The binder covers the exposed face of a helix in dynein light chain from Ascaridoidea, where small hydrophobic side chains lie between polar and charged ones. The chain's N-terminal segment and a second helix border this surface. Nothing here has been assayed: every structure and every effect on binding is a model's prediction.

Target sequence: MAFTKQTAVTLKSVDMAYERAMVAEAVAKNQILLEDSNEATIARAIKRRFDDLYGPSWQCVVGKSFGCYVTHQLNQFTHFYIGDYAVLLYKSV

Starting binder, a 73-residue miniprotein: GKLVNVIQVKLKNKKSKDEDDYKLITHEARPEDFNEKYVKHYAKIYRDLYKDDPDVEVEVEGKTLTEEELEAQ

Computed backbone of the complex, before any changes:
């Protein structure tokens, strides 16, 4: 209860190597610390980092409440909460 | 209180004389992920993120803290 809820990470659904998923969490937390961060800037930071590290065509959605159903490549999908944000990150087929 | 394993990242301003002038990022770690391998992996991630920013020093450390201690940071 005492750990700050604003940056706590809860996994919703993961199909991704743990070390790769660590990158997504780190980029998100880092971006949230920046002044003027918002859903769009967080999504852009994650998508751009993943494109740079793992090849093109990553898609990222960040918001406080949304439904999603996507088709993704095997092992290239994570959906997690960070504070009040939900993050969807996947590489499309 | 309850003990939590964390990997903490300090982003320090190299130009600042104030040792408390830093940003802190905390990653909760499961017991199986609380080891030197994962500490080093977080260090690599953050150093890569800041590789082009000469004013930022990245320090990464694994700690076991109470929930109260963590909240106080």
């Amino acid at each position: 209860m005492a750990f700050t809820k604003q940056t706590a990470v809860t996994l919703k659904s993961v199909d991704m190597a743990y070390e790769r998923a660590m990158v997504a969490e780190a980029v998100a937390k880092n971006q949230i610390l920046l002044e003027d961060s918002n859903e769009a800037t967080i999504a852009r930071a994650i998508k751009r980092r993943f494109d740079d590290l793992y090849g093109p065509s990553w898609q990222c959605v960040v918001g406080k409440s949304f439904g999603c159903y996507v088709t993704h490549q095997l092992n290239q999908f994570t959906h997690f909460y960070i504070g009040d944000y939900a993050v969807l990150l996947y590489k499309s087929v | 209180g309850k003990l939590v394993n964390v990997i903490q990242v300090k982003l320090k301003n190299k130009k600042s004389k104030d040792e408390d002038d830093y940003k802190l990022i905390t990653h909760e770690a499961r017991p199986e992920d609380f080891n030197e391998k994962y500490v080093k992996h977080y260090a690599k991630i953050y150093r890569d993120l800041y590789k082009d920013d000469p004013d930022v020093e990245v320090e990464v450390e694994g700690k076991t803290l109470t929930e109260e201690e963590l909240e106080a940071q």

The binder lays its second strand and first helix across the target from Tyr18 to Leu33. Each mutant is built on and compared with the reference, the best design so far. Mutations always refer to the binder.

## Mutant 1

Following K23G, D33S and I45L, predicted binding falls sharply. No reliable complex emerges. In the reference, strand residue Lys23 touches target Leu33, loop residue Asp33 hydrogen-bonds to target Tyr18, and helical Ile45 rests on target Met22 and Val23. Any of these contacts could be the casualty.

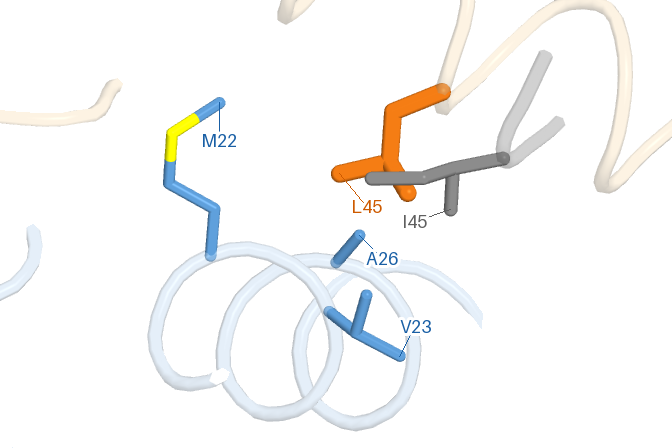
I45L beside target Met22, Val23 and Ala26, with the old side chain gray, the new one orange and target residues blue. Throughout, dashed lines are the polar contacts of just the one model drawn; the description keeps to bonds found in a majority of the models.

## Mutant 2

The predicted verdict on H27M with E71K is much worse. The complex cannot be placed with confidence. Strand residue His27 ordinarily lies against target Glu25, Ala26 and Lys29, donating a hydrogen bond to Glu25 that methionine cannot supply. Glu71 has no steady contact, making His27 the likelier loss.

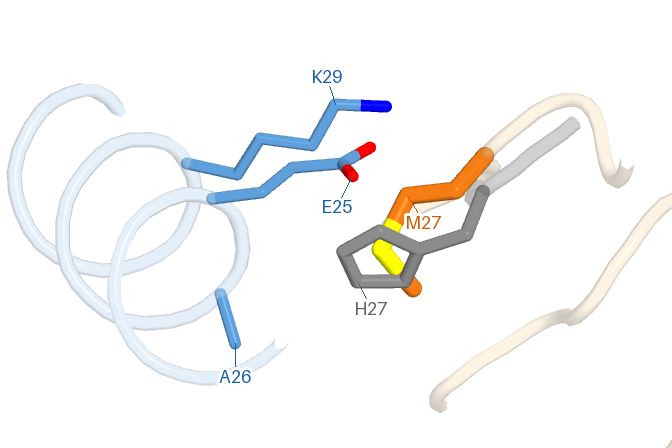
H27M laid onto the reference pose, near target Glu25, Ala26 and Lys29.

## Mutant 3

With D33I and L49I, modelled affinity rises above the reference. Ile33 gives up a hydrogen bond but still touches target Tyr18, while helical Ile49 keeps leucine's contacts with target Val27 and Asn30. Binder Tyr38 and Tyr42 gain hydrogen bonds to target Glu19 and Glu25, respectively, suggesting better seating of the helix. Both mutations are carried forward.

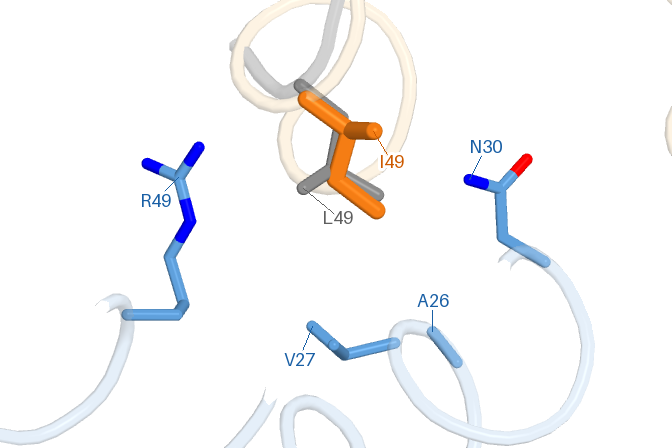
L49I among target Ala26, Val27, Asn30 and Arg49.

## Mutant 4

For Y38H with K51R, predicted affinity is down. In the helix, His38 still touches target Tyr18 and Met22 but loses tyrosine's packing and hydrogen bond with Glu19, perhaps for lack of reach. Loop residue Arg51 finds no steady partner, and binder Tyr42 and Tyr46 each lose a hydrogen bond.

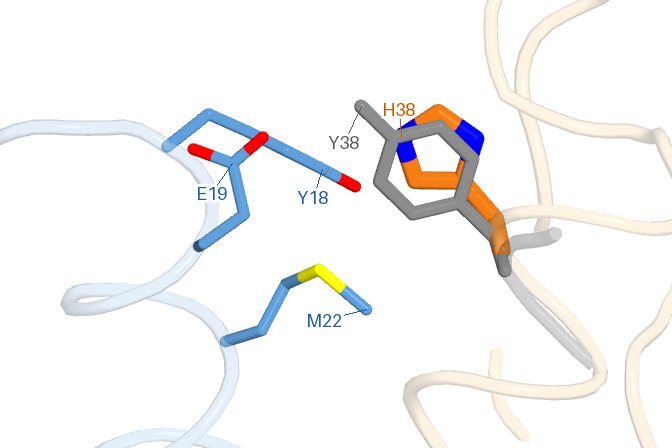
Y38H beside target Tyr18, Glu19 and Met22.

## Mutant 5

After Y50S and E71V, computed binding is reduced. Tyr50, in the first helix, packs against target Asn30 and hydrogen-bonds to it; serine seems too short to do either. Val71 only grazes target Phe3, and binder Tyr42 and Tyr46 again lose hydrogen bonds.

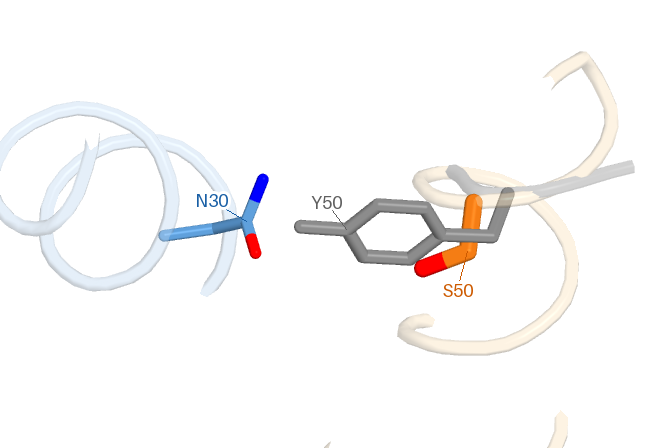
Y50S opposite target Asn30.

## Mutant 6

In a word, the prediction for H41L, Y50H and K51R is better. Helical Leu41 keeps histidine's contacts with target Glu19 and Met22, and may suit the nonpolar methionine more. His50 preserves the hydrogen bond to target Asn30. Arg51, though near the like charge of target Arg49, forms a salt bridge with target Asp52. Binder His27 and Tyr38 lose hydrogen bonds, yet the trio becomes the reference, with no single mutation proven responsible.

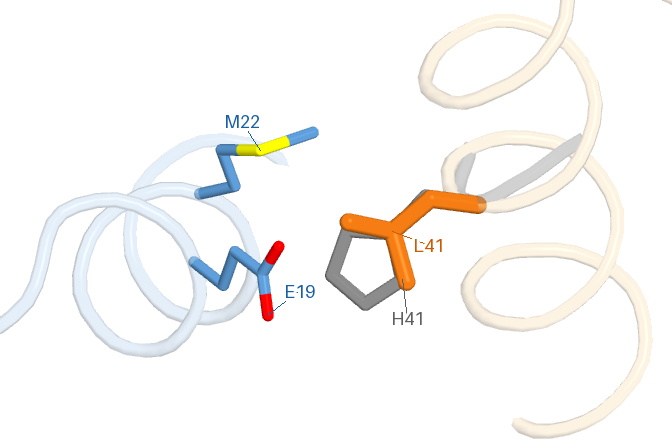
H41L against target Glu19 and Met22.

## Mutant 7

The affinity of the I33V, D48E and Q73Y mutant is predicted to sink far below the reference. No dependable pose is found. Valine shortens the side chain touching target Tyr18, while glutamate lengthens the helical one that forms a salt bridge with target Arg49. Terminal Gln73 only brushes the target. Even conservative changes may upset the fit.

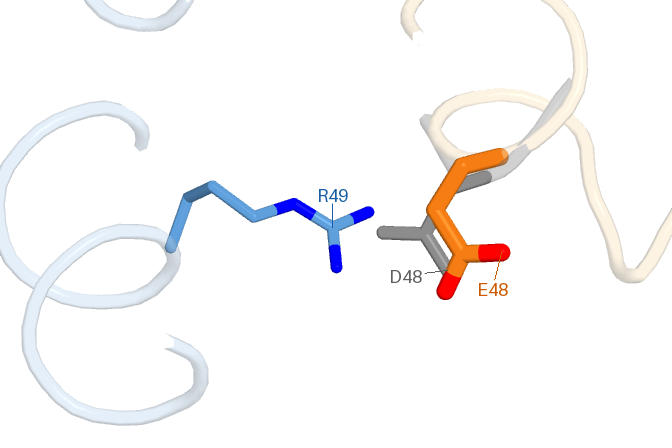
D48E near target Arg49.

## Mutant 8

I45Y with Y46Q sends predicted affinity steeply down. The binding geometry becomes uncertain. These helical positions cover target Met22, Val23 and Ala26. Tyrosine may crowd the space that isoleucine fills, while glutamine replaces a ring over Ala26 with a flexible polar group.

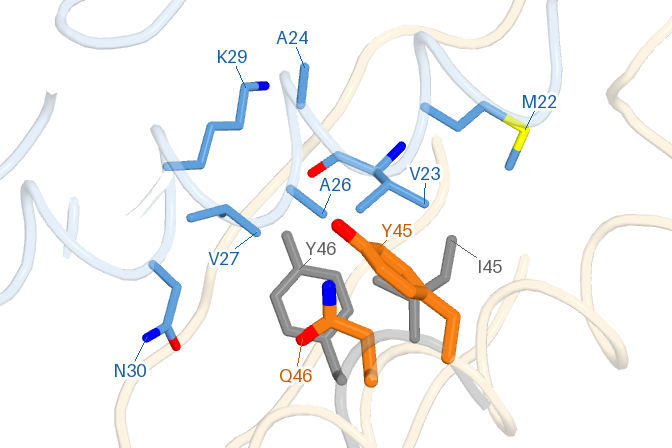
I45Y and Y46Q laid onto the reference pose, along the target helix from Met22 to Asn30.

## Mutant 9

Following I25T and Y46F, modelled binding is greatly reduced. Strand residue Ile25 spans target Lys29, Asn30 and Leu33, whereas the smaller, more polar threonine keeps only Leu33. Phe46 touches target Ala26 and Asn30, but the pose shifts and binder Asp48 loses its salt bridge. New contacts with the target's N-terminus apparently fail to compensate.

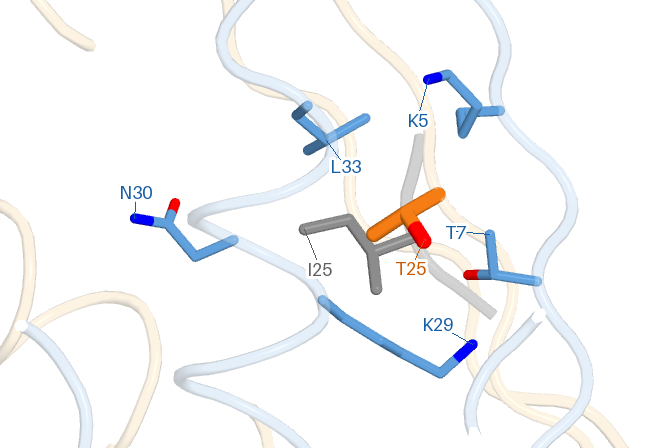
I25T near target Lys29, Asn30 and Leu33.

## Mutant 10

I25P, R51K and L70A are summed up by the model as much worse. No trustworthy complex forms. Proline removes a backbone NH and probably distorts the binder strand facing target Lys29, Asn30 and Leu33. The other changes risk the salt bridge to target Asp52 and the packing on target Thr4.

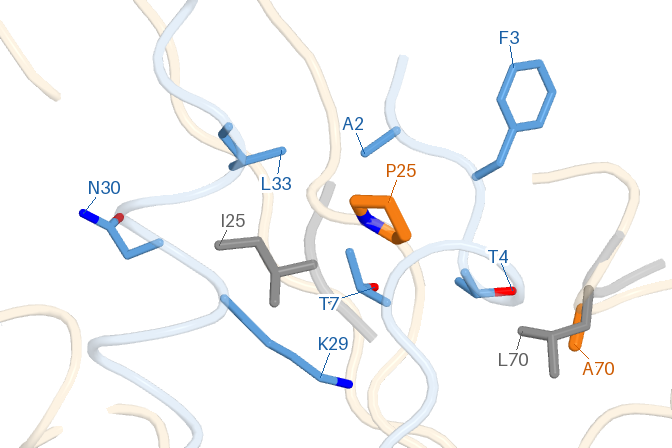
I25P and L70A laid onto the reference pose, near target Phe3, Thr4, Lys29, Asn30 and Leu33.

## Mutant 11

With Y42R and Q73A, affinity is expected to drop well below the reference. Helical Arg42 retains tyrosine's contact with target Met22 and adds a salt bridge to target Glu25, while Ala73 stays peripheral. However, binder His27 leaves target Ala26 for Glu25, and Arg51 loses its own salt bridge. An added charge pair evidently guarantees nothing.

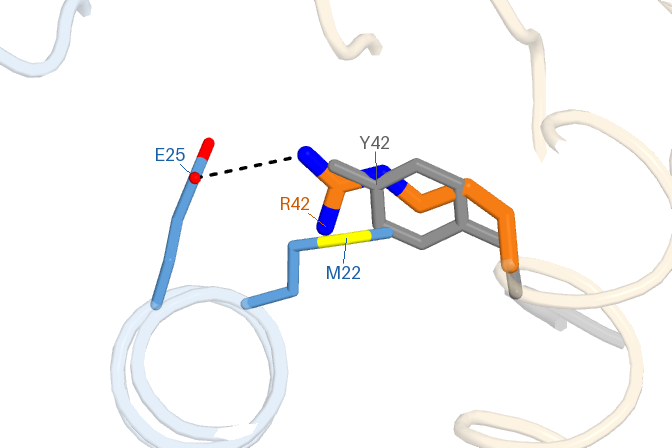
Y42R beside target Met22 and Glu25.

## Mutant 12

For L11N with H27Y, the computed affinity is far down. The binder has no convincing placement. Leu11, in its first strand, only skims target Asn30 and Leu33. His27 sits against target Ala26 and Lys29, where the larger tyrosine may not fit.

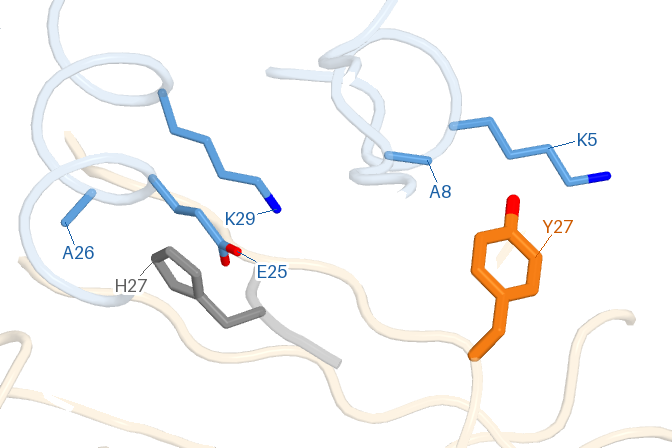
H27Y laid onto the reference pose, near target Glu25, Ala26 and Lys29.

## Mutant 13

After K23D, I33T and Y42E, predicted binding is severely weakened. No pose is credible. The original side chains pack against target Leu33, Tyr18 and Met22, respectively, and each replacement offers less nonpolar surface. Glu42 may also be repelled by target Glu25.

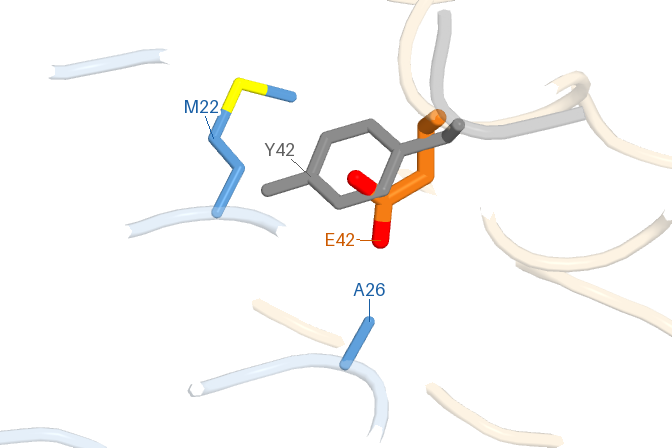
Y42E laid onto the reference pose, near target Met22 and Ala26.

## Mutant 14

The one-word forecast for I33K with T64I is better. Lys33 maintains the packing on target Tyr18, plausibly through its long hydrocarbon stem, and binder Tyr38 regains its hydrogen bond to target Glu19. Position 64, in the third strand, has no steady target contact before or after. The contacts do not show which mutation helps, and both enter the reference.

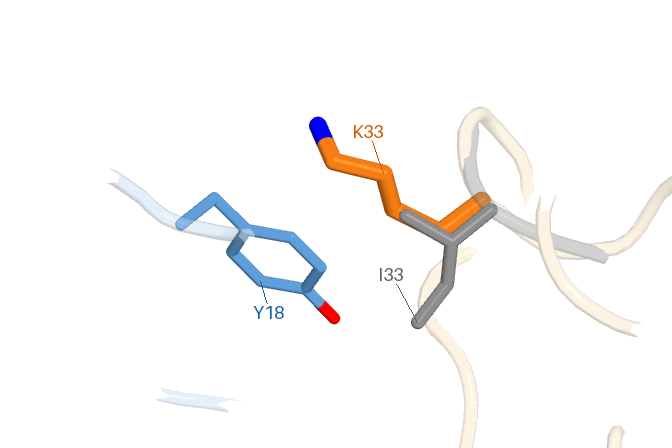
I33K beside target Tyr18.

## Mutant 15

The K23F, L24F and R51D mutant has a modelled affinity far beneath the reference. The binder moves: Phe23 leaves target Leu33 for a patch including Phe3, Phe66 and Tyr81, and Phe24 trades target Thr4 for a backbone hydrogen bond with Cys68. Asp51 has no steady partner, and both salt bridges to the target's second helix disappear. The new site seems a poor exchange.

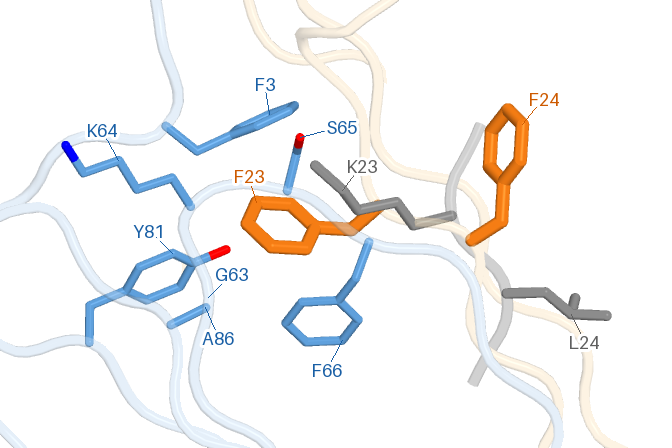
K23F and L24F near target Phe3, Phe66 and Tyr81, with the old binder laid onto the new pose.

## Mutant 16

Y46F with L70A brings predicted affinity sharply down. Phe46 adds target Asn30 to its Ala26 contact, and position 70 still only grazes target Gln6. Binder His27, however, abandons target Ala26 and Lys29 for Tyr18 and Met22. Both Phe46 mutants rearrange the interface, hinting that the tyrosine hydroxyl matters, though neither isolates it.

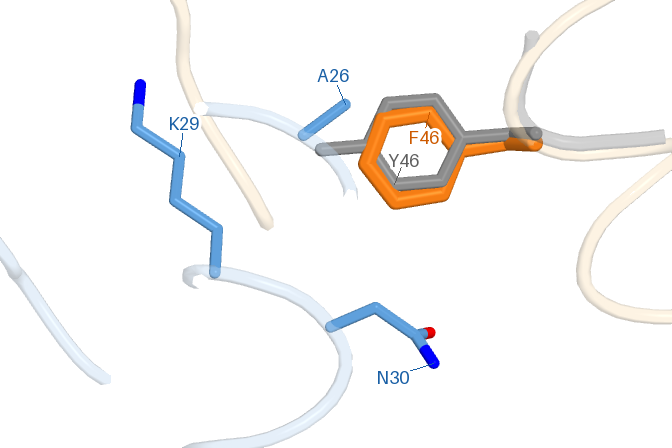
Y46F beside target Ala26, Lys29 and Asn30.

## Mutant 17

Following D20W and K23Y, computed binding drops steeply. The complex is left unresolved. Loop residue Asp20 ordinarily pairs its backbone with target Met1 and Ala2, and Lys23 lies on target Leu33. Two bulky rings may be more than this edge can accommodate.

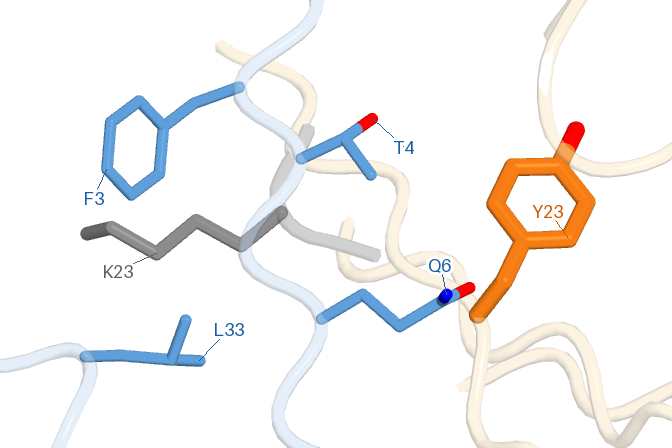
K23Y laid onto the reference pose, near target Phe3, Thr4, Gln6 and Leu33.

## Mutant 18

The prediction for K23F with L24V comes down to much worse. Again no reliable pose appears. Valine shortens the strand side chain resting on target Thr4, and phenylalanine replaces the flexible lysine on target Leu33. Every replacement of Lys23 has fared badly, though always alongside other mutations.

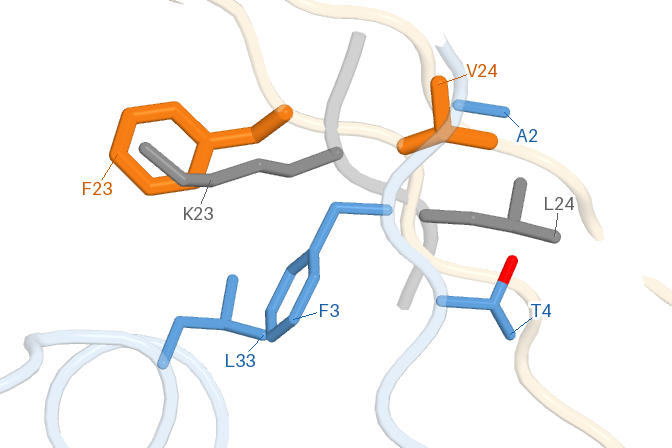
K23F and L24V laid onto the reference pose, near target Ala2, Phe3, Thr4 and Leu33.

## Mutant 19

With D18N, D21I and D48Y, expected affinity falls far short of the reference. The model settles on no clear arrangement. Loop residues Asp18 and Asp21 hardly engage the target, so the likeliest cause is Tyr48, which cannot replace aspartate's salt bridge with target Arg49.

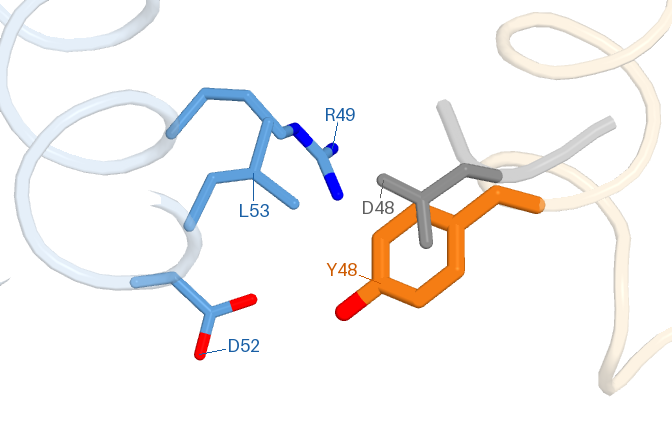
D48Y laid onto the reference pose, near target Arg49, Asp52 and Leu53.

## What the target favors

Mutant 14 is the best design, carrying D33K, H41L, L49I, Y50H, K51R and T64I. It is predicted to bind far better than the starting design, through a confidently modelled interface.

Final sequence: GKLVNVIQVKLKNKKSKDEDDYKLITHEARPEKFNEKYVKLYAKIYRDIHRDDPDVEVEVEGKILTEEELEAQ

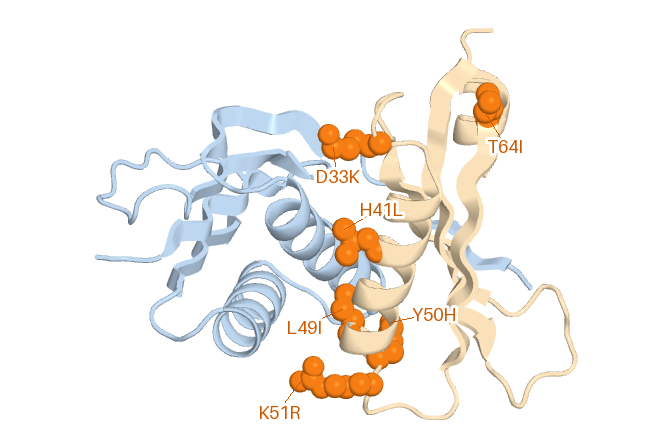
The final complex, with the target pale blue, the binder pale orange and side chains that differ from the start as orange spheres.

The predictions favor a nonpolar cover over target Met22, Val23, Ala26 and Val27, supplied by binder Leu41, Tyr42, Ile45, Tyr46 and Ile49. Beside it, the binder strand does best with flexible Lys23 and branched Ile25 on target Leu33, and compact His27 on target Ala26 and Lys29.

At the rim, they favor side chains with suitable reach: binder Lys33 on target Tyr18, Tyr38 hydrogen-bonding to target Glu19, and a hydrogen-bonding ring at position 50 for target Asn30. Binder Asp48 and Arg51 complement the charges of target Arg49 and Asp52.

They disfavor charge at binder position 42, extra bulk at 27 or 45, proline or threonine at 25, aromatic rings at 23, and replacement of Tyr46 or Asp48. Because every mutant combines mutations, each of these preferences remains an inference.